# Designing a minibinder against a DUF4926 domain-containing protein

A binder for this site had to cover exposed hydrophobic side chains on β-strands while accommodating the charged and polar groups around them, which are costly to strip of water unless they find new partners. The target was a DUF4926 domain-containing protein from Cyanobacteriota, and the binder was a helical minibinder of 70 residues. Every structure and binding verdict here came from computation, with no experimental measurement behind it.

Target sequence: MTLHEYDVVALTEEIHAIHKATSQPILLRPGQVGTILMSFEDRAYLVDFADAQGNTYAMETIPSEKLMELVYEPLPAYA

Starting design: MSGDARRLLRRIRRIAAESEDADDALDTVDIAVRYGESQGTELTVEVLEKVERAVLRFRAVRAARRRARQ

Structure prediction before any mutation:
Amino acid sequence: MTLHEYDVVALTEEIHAIHKATSQPILLRPGQVGTILMSFEDRAYLVDFADAQGNTYAMETIPSEKLMELVYEPLPAYA
Amino acid sequence: MSGDARRLLRRIRRIAAESEDADDALDTVDIAVRYGESQGTELTVEVLEKVERAVLRFRAVRAARRRARQ
Repeated sequence: MTLHEYDVVALTEEIHAIHKATSQPILLRPGQVGTILMSFEDRAYLVDFADAQGNTYAMETIPSEKLMELVYEPLPAYA
Repeated sequence: MSGDARRLLRRIRRIAAESEDADDALDTVDIAVRYGESQGTELTVEVLEKVERAVLRFRAVRAARRRARQ
């Protein structure tokens, strides 16, 4: 599975991080939503995690296997 | 790292520092560079052009988020 520079992805596993504004440890959990900024040879991605106000609270490099593409457009069922 | 790559990295950092939300833009640069170094990636002009695009993408995403809040 190859991830692309999609606007939105979700974590599939836990990641420990430090909150950028508070400097407190936080836990990013499965389902945590972020936006891909950069790809590293399709093996890892720089992801921007923003809160409800649009402010970045974490920015992390995440292996491709810990990310899931979030999709909006459904596929035709006859395929 | 070549002289062209060093000049490009300085330019990228300047662009990030002049951005609205400069701290996050600079973090985009530093995290990308630090990760690449940890993987043994040479900081070529090609790699740094990808870092520049990441900074520009961050700025675009942030601008879109500001519009959505209005």

In the starting model, I31 and Y35 of binder helix 2 lay against target L46, M59, F40, A44 and T61, while binder D24 and D27 formed salt bridges with target K20. Helix 3 covered target L37 and M38, and its arginines reached target E5, D48 and a nearby loop. Each mutant was made from and compared with the incumbent, the best design at that point. All edits were to the binder.

Mutant 1. R11E+I31Q+K50Y was predicted to bind far worse than the starting design. No reliable complex emerged, so only the old contacts offered clues. Binder R11 had no stable target contact, I31 had rested on target L46 and M59, and binder K50 had hydrogen-bonded to the backbone of target S39. A polar glutamine on a hydrophobic patch was a plausible cause, although no edit was isolated.

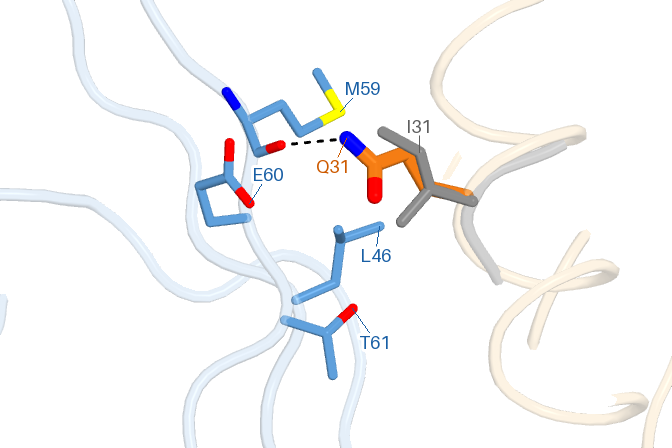
I31Q near target L46, M59, E60 and T61, with the old side chain gray, the new one orange and target residues blue. Throughout, dashed lines are the polar contacts of just the one model drawn; a bond that most other predictions lack is treated as absent in the text.

Mutant 2. D24T was predicted to bind better and became the incumbent. On helix 2, threonine gave up the salt bridge to target K20 but still touched that residue and also met target T56. Binder R62 moved its hydrogen bond from target T56 to N55. The added packing may have outweighed the lost charge pair.

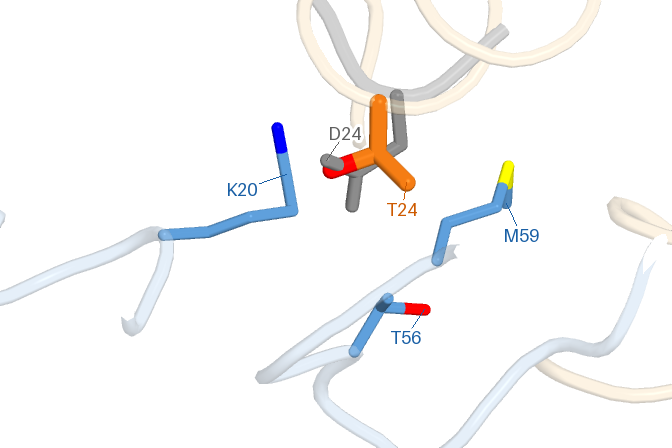
D24T beside target K20, T56 and M59.

Mutant 3. With T24D+I31Q+K50Y, predicted binding was far worse, and the incumbent stood. The binder could not be placed with confidence. This mutant undid the previous gain and shared two edits with mutant 1, which cast suspicion on I31Q and K50Y without separating them.

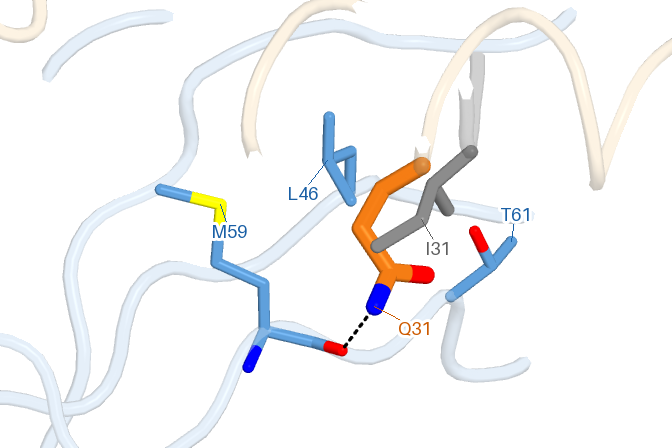
I31Q with target L46, M59 and T61.

Mutant 4. T28I+G36L gave better predicted binding, and both edits were carried forward. On helix 2, T28 had touched only target M59, whereas isoleucine also reached target L37 and L46. Leucine at binder position 36 met target F40, where glycine had made no lasting contact. Wider hydrophobic coverage probably paid for the loss of binder K50's hold on target M38 and S39, though neither edit could be credited alone.

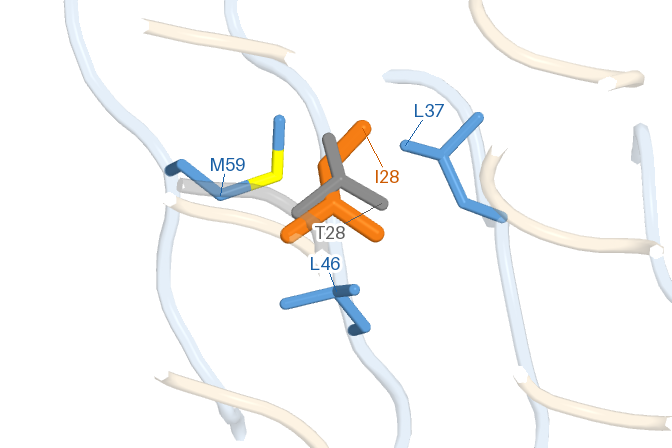
T28I among target L37, L46 and M59.

Mutant 5. F58V was predicted to bind far worse and was dropped. Valine on helix 3 still touched target L37, as phenylalanine had, but packing was lost elsewhere, including between binder A54 and target M38. The large ring may have filled space and seated the helix in a way that valine could not.

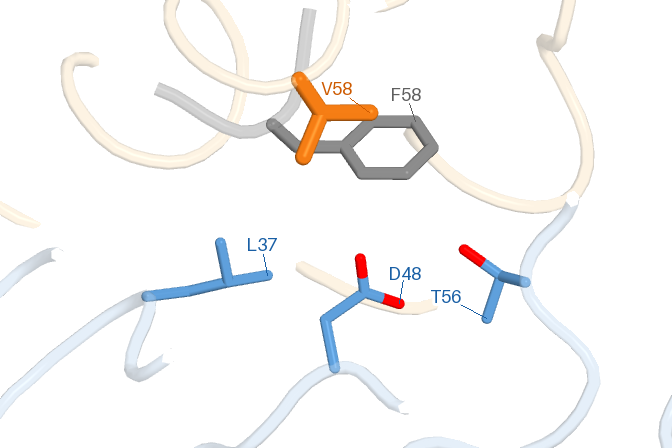
F58V near target L37, D48 and T56.

Mutant 6. A54K made modelled binding far worse, leaving the incumbent in place. The alanine, on helix 3, had sat against target L37 and M38, and the mutant yielded no trustworthy complex. A long, charged side chain was presumably hard to accommodate there, at least with this incumbent's neighboring residues.

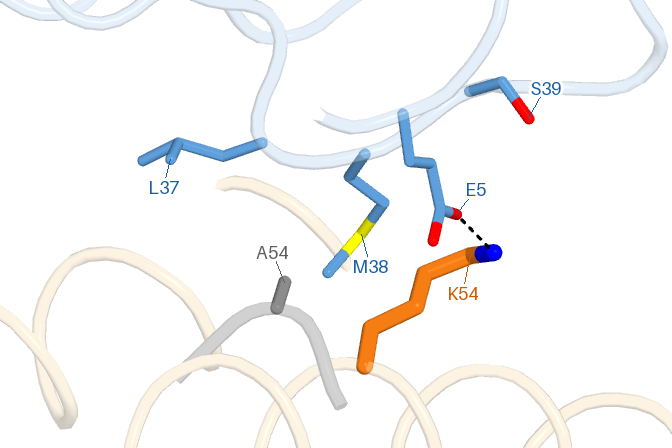
A54K beside target E5, L37, M38 and S39.

Mutant 7. I31L+K50Y+R65E was predicted to bind better and took over as the incumbent. Leucine kept the contacts with target L46 and M59. Binder K50 had by now only grazed target M38, whereas tyrosine packed against target M38 and E5 and hydrogen-bonded to E5 and the S39 backbone. Glutamate at binder position 65 lost the arginine's contacts, but binder R62 took up the salt bridge to target D48. The gain could not be assigned to one edit, yet K50Y was evidently acceptable here, making I31Q the likelier culprit in mutants 1 and 3.

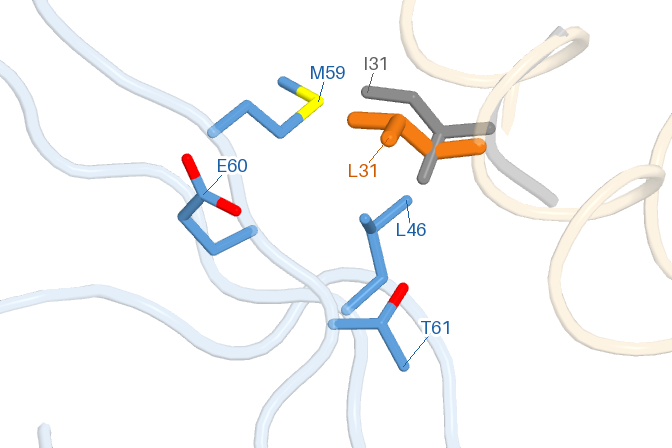
I31L with target L46, M59, E60 and T61.

Mutant 8. For T24Y+A54L, the prediction was far worse binding, and neither edit was kept. Binder T24 had rested on target T56, and binder A54 on target M38. Both replacements added bulk, so crowding was a reasonable guess, but there was no dependable pose to check it against.

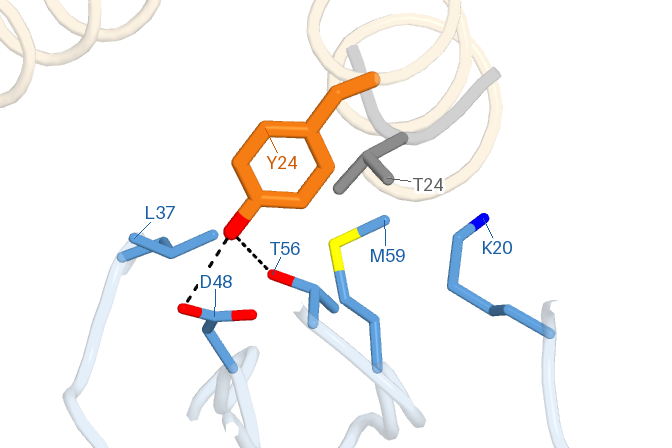
T24Y near target K20, L37, D48, T56 and M59.

Mutant 9. L36K+R62T was set aside with far worse predicted binding. No convincing complex formed in the model. The first edit put a charge where leucine had covered target F40. The second removed an arginine that had paired with target D48 and hydrogen-bonded to target T56 and the G54 backbone, partners probably beyond a threonine's reach. Either loss could have been responsible.

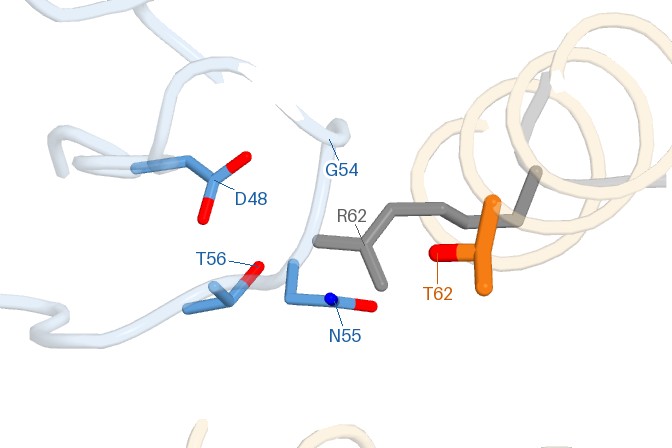
R62T beside target D48, G54, N55 and T56.

Mutant 10. T24D+A54K left predicted binding about the same, so the incumbent stayed. Aspartate regained the salt bridge to target K20, and lysine lay along target M38 while pairing with target E5. Meanwhile, binder Y50 lost its hydrogen bond to that glutamate and binder I28 left target L46, so gains and losses may have cancelled. Lysine could therefore fit at position 54 in some settings, despite mutant 6.

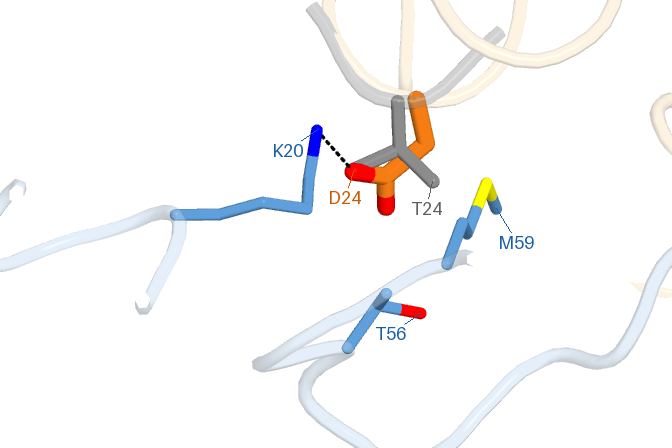
T24D with target K20, T56 and M59.

Mutant 11. A32I was predicted to bind far worse and was discarded. This helix 2 alanine had nestled against target M38 and F40, and with isoleucine the binder's placement became uncertain. The likely reason was a gap that admitted a methyl group but not a larger, branched side chain, however hydrophobic.

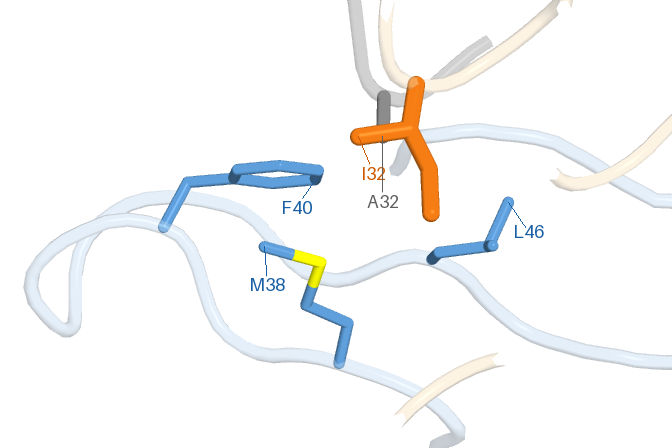
A32I among target M38, F40 and L46.

Mutant 12. Y50F led to far worse computed binding, and tyrosine was retained. Phenylalanine still touched target M38 but lost the packing against target E5 and the hydrogen bonds to E5 and the S39 backbone. A restored salt bridge from binder R57 to target E5 did not compensate. Because only a hydroxyl group was removed, this was good evidence that its hydrogen bonds mattered in the model.

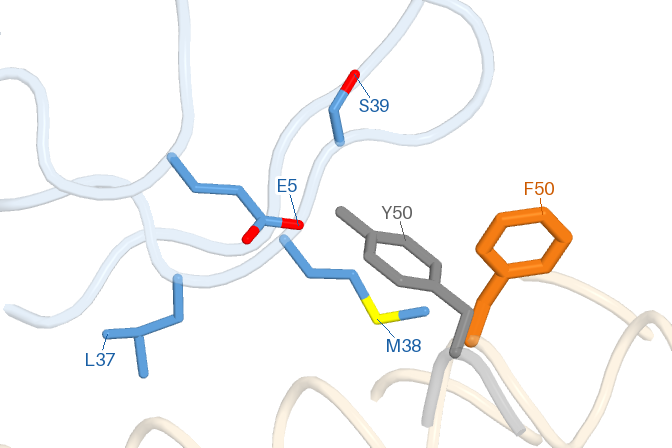
Y50F near target E5, L37, M38 and S39.

Mutant 13. F58I+V61S+E65T was expected to bind far worse and was not adopted. Along helix 3, isoleucine kept contact with target L37, serine lost valine's packing against target Y6, and binder position 65 remained unengaged. The result echoed mutant 5 in suggesting a need for the ring at position 58, although uncovering target Y6 may also have contributed.

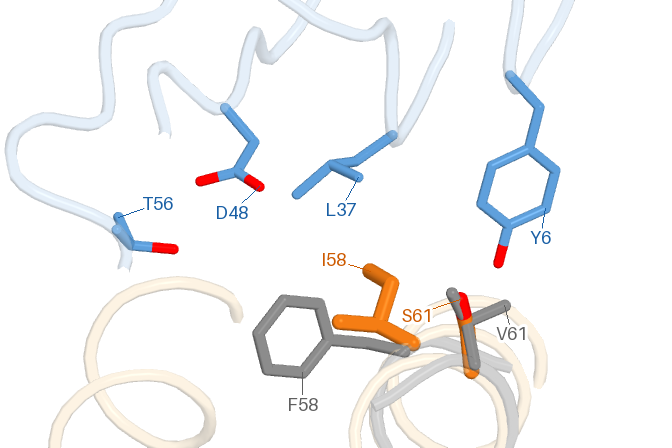
F58I+V61S with target Y6, L37, D48 and T56.

Mutant 14. A54K+R57Q came out far worse in predicted binding, and the incumbent held. Lysine again paired with target E5, and glutamine touched target Y6 as arginine had, so these contacts did not explain the drop. One difference from mutant 10 was that binder R57 could no longer offer its own salt bridge to target E5; another was the absence of T24D.

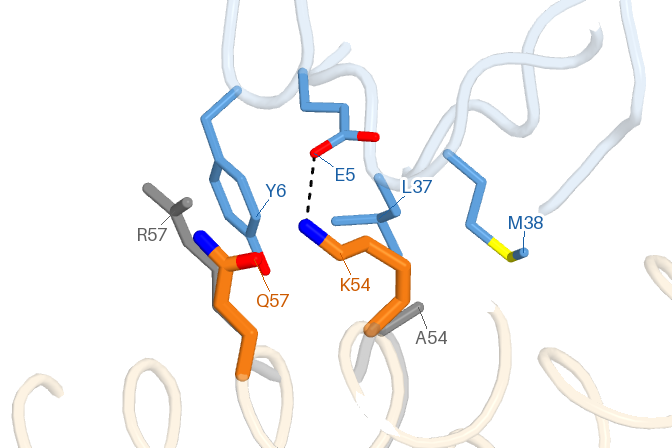
A54K+R57Q beside target E5, Y6, L37 and M38.

Mutant 15. I28T+L36G+Y50K was predicted to bind far worse and was rejected. No credible bound arrangement was found. These reversions removed side chains that had covered target L37, L46, M59 and F40, together with the hydrogen-bonding tyrosine, which probably left too little to hold the helices on the site.

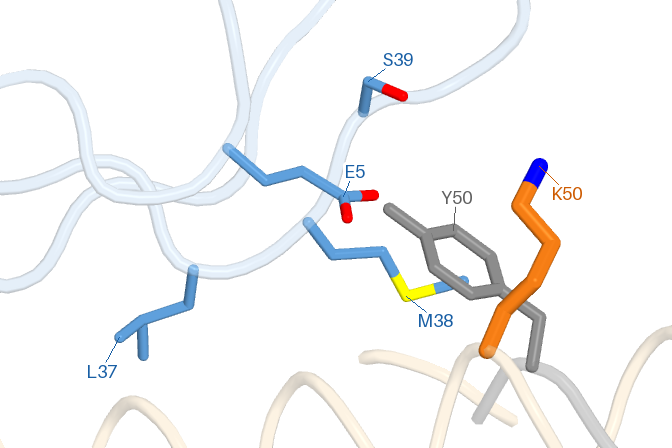
Y50K near target E5, L37, M38 and S39.

Mutant 16. With L8A+T24D+L31V, predicted binding was essentially unchanged, and the incumbent remained. Position 8, on binder helix 1, had no stable target contact before or after. Aspartate recovered the salt bridge to target K20, while valine kept target L46 and exchanged M59 for E60. Binder I28 also lost contact with target L46, so the charge pair may have offset reduced hydrophobic packing.

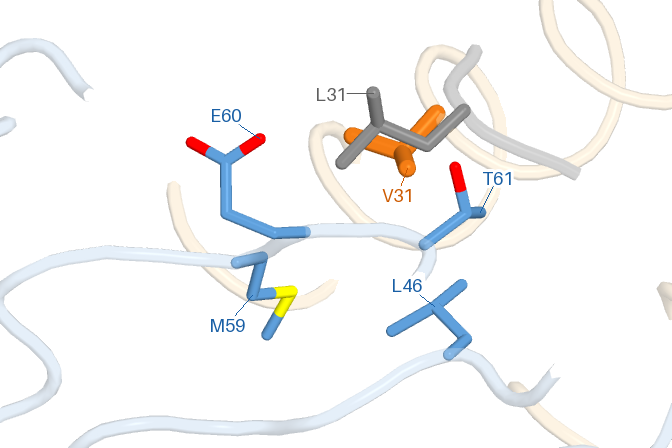
L31V with target L46, M59, E60 and T61.

The best design overall was mutant 7, which carried D24T+T28I+I31L+G36L+K50Y+R65E. It was predicted to bind far better than the starting design, with a confidently modelled interface.

Final design: MSGDARRLLRRIRRIAAESEDADTALDIVDLAVRYLESQGTELTVEVLEYVERAVLRFRAVRAAERRARQ

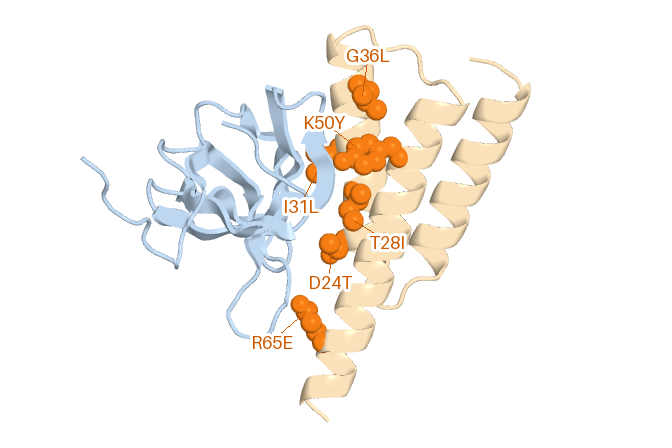
The whole final complex, with the target pale blue, the binder pale orange and side chains that differ from the start as orange spheres.

The predictions favored a binder that covered the target's strands with closely fitted hydrophobic side chains. On helix 2, that meant I28 and L31 over target L46 and M59, with binder L36 and the never-varied Y35 on target F40. On helix 3, it meant a large ring at position 58 against target L37, and possibly valine at binder position 61 against target Y6. At the polar margins, they favored tyrosine at binder position 50, hydrogen-bonded to target E5 and S39, and probably arginine at binder position 62, paired with target D48. Threonine beat aspartate at binder position 24 when tested alone, although aspartate was tolerated in combinations.

The clearest binder changes to avoid were enlarging A32, shrinking F58 and removing the Y50 hydroxyl. Alanine was the safest choice at position 54, where lysine was tolerated in only one setting. Less directly, the predictions also argued against polar or charged side chains at positions 31 and 36, where the target presented a hydrophobic surface.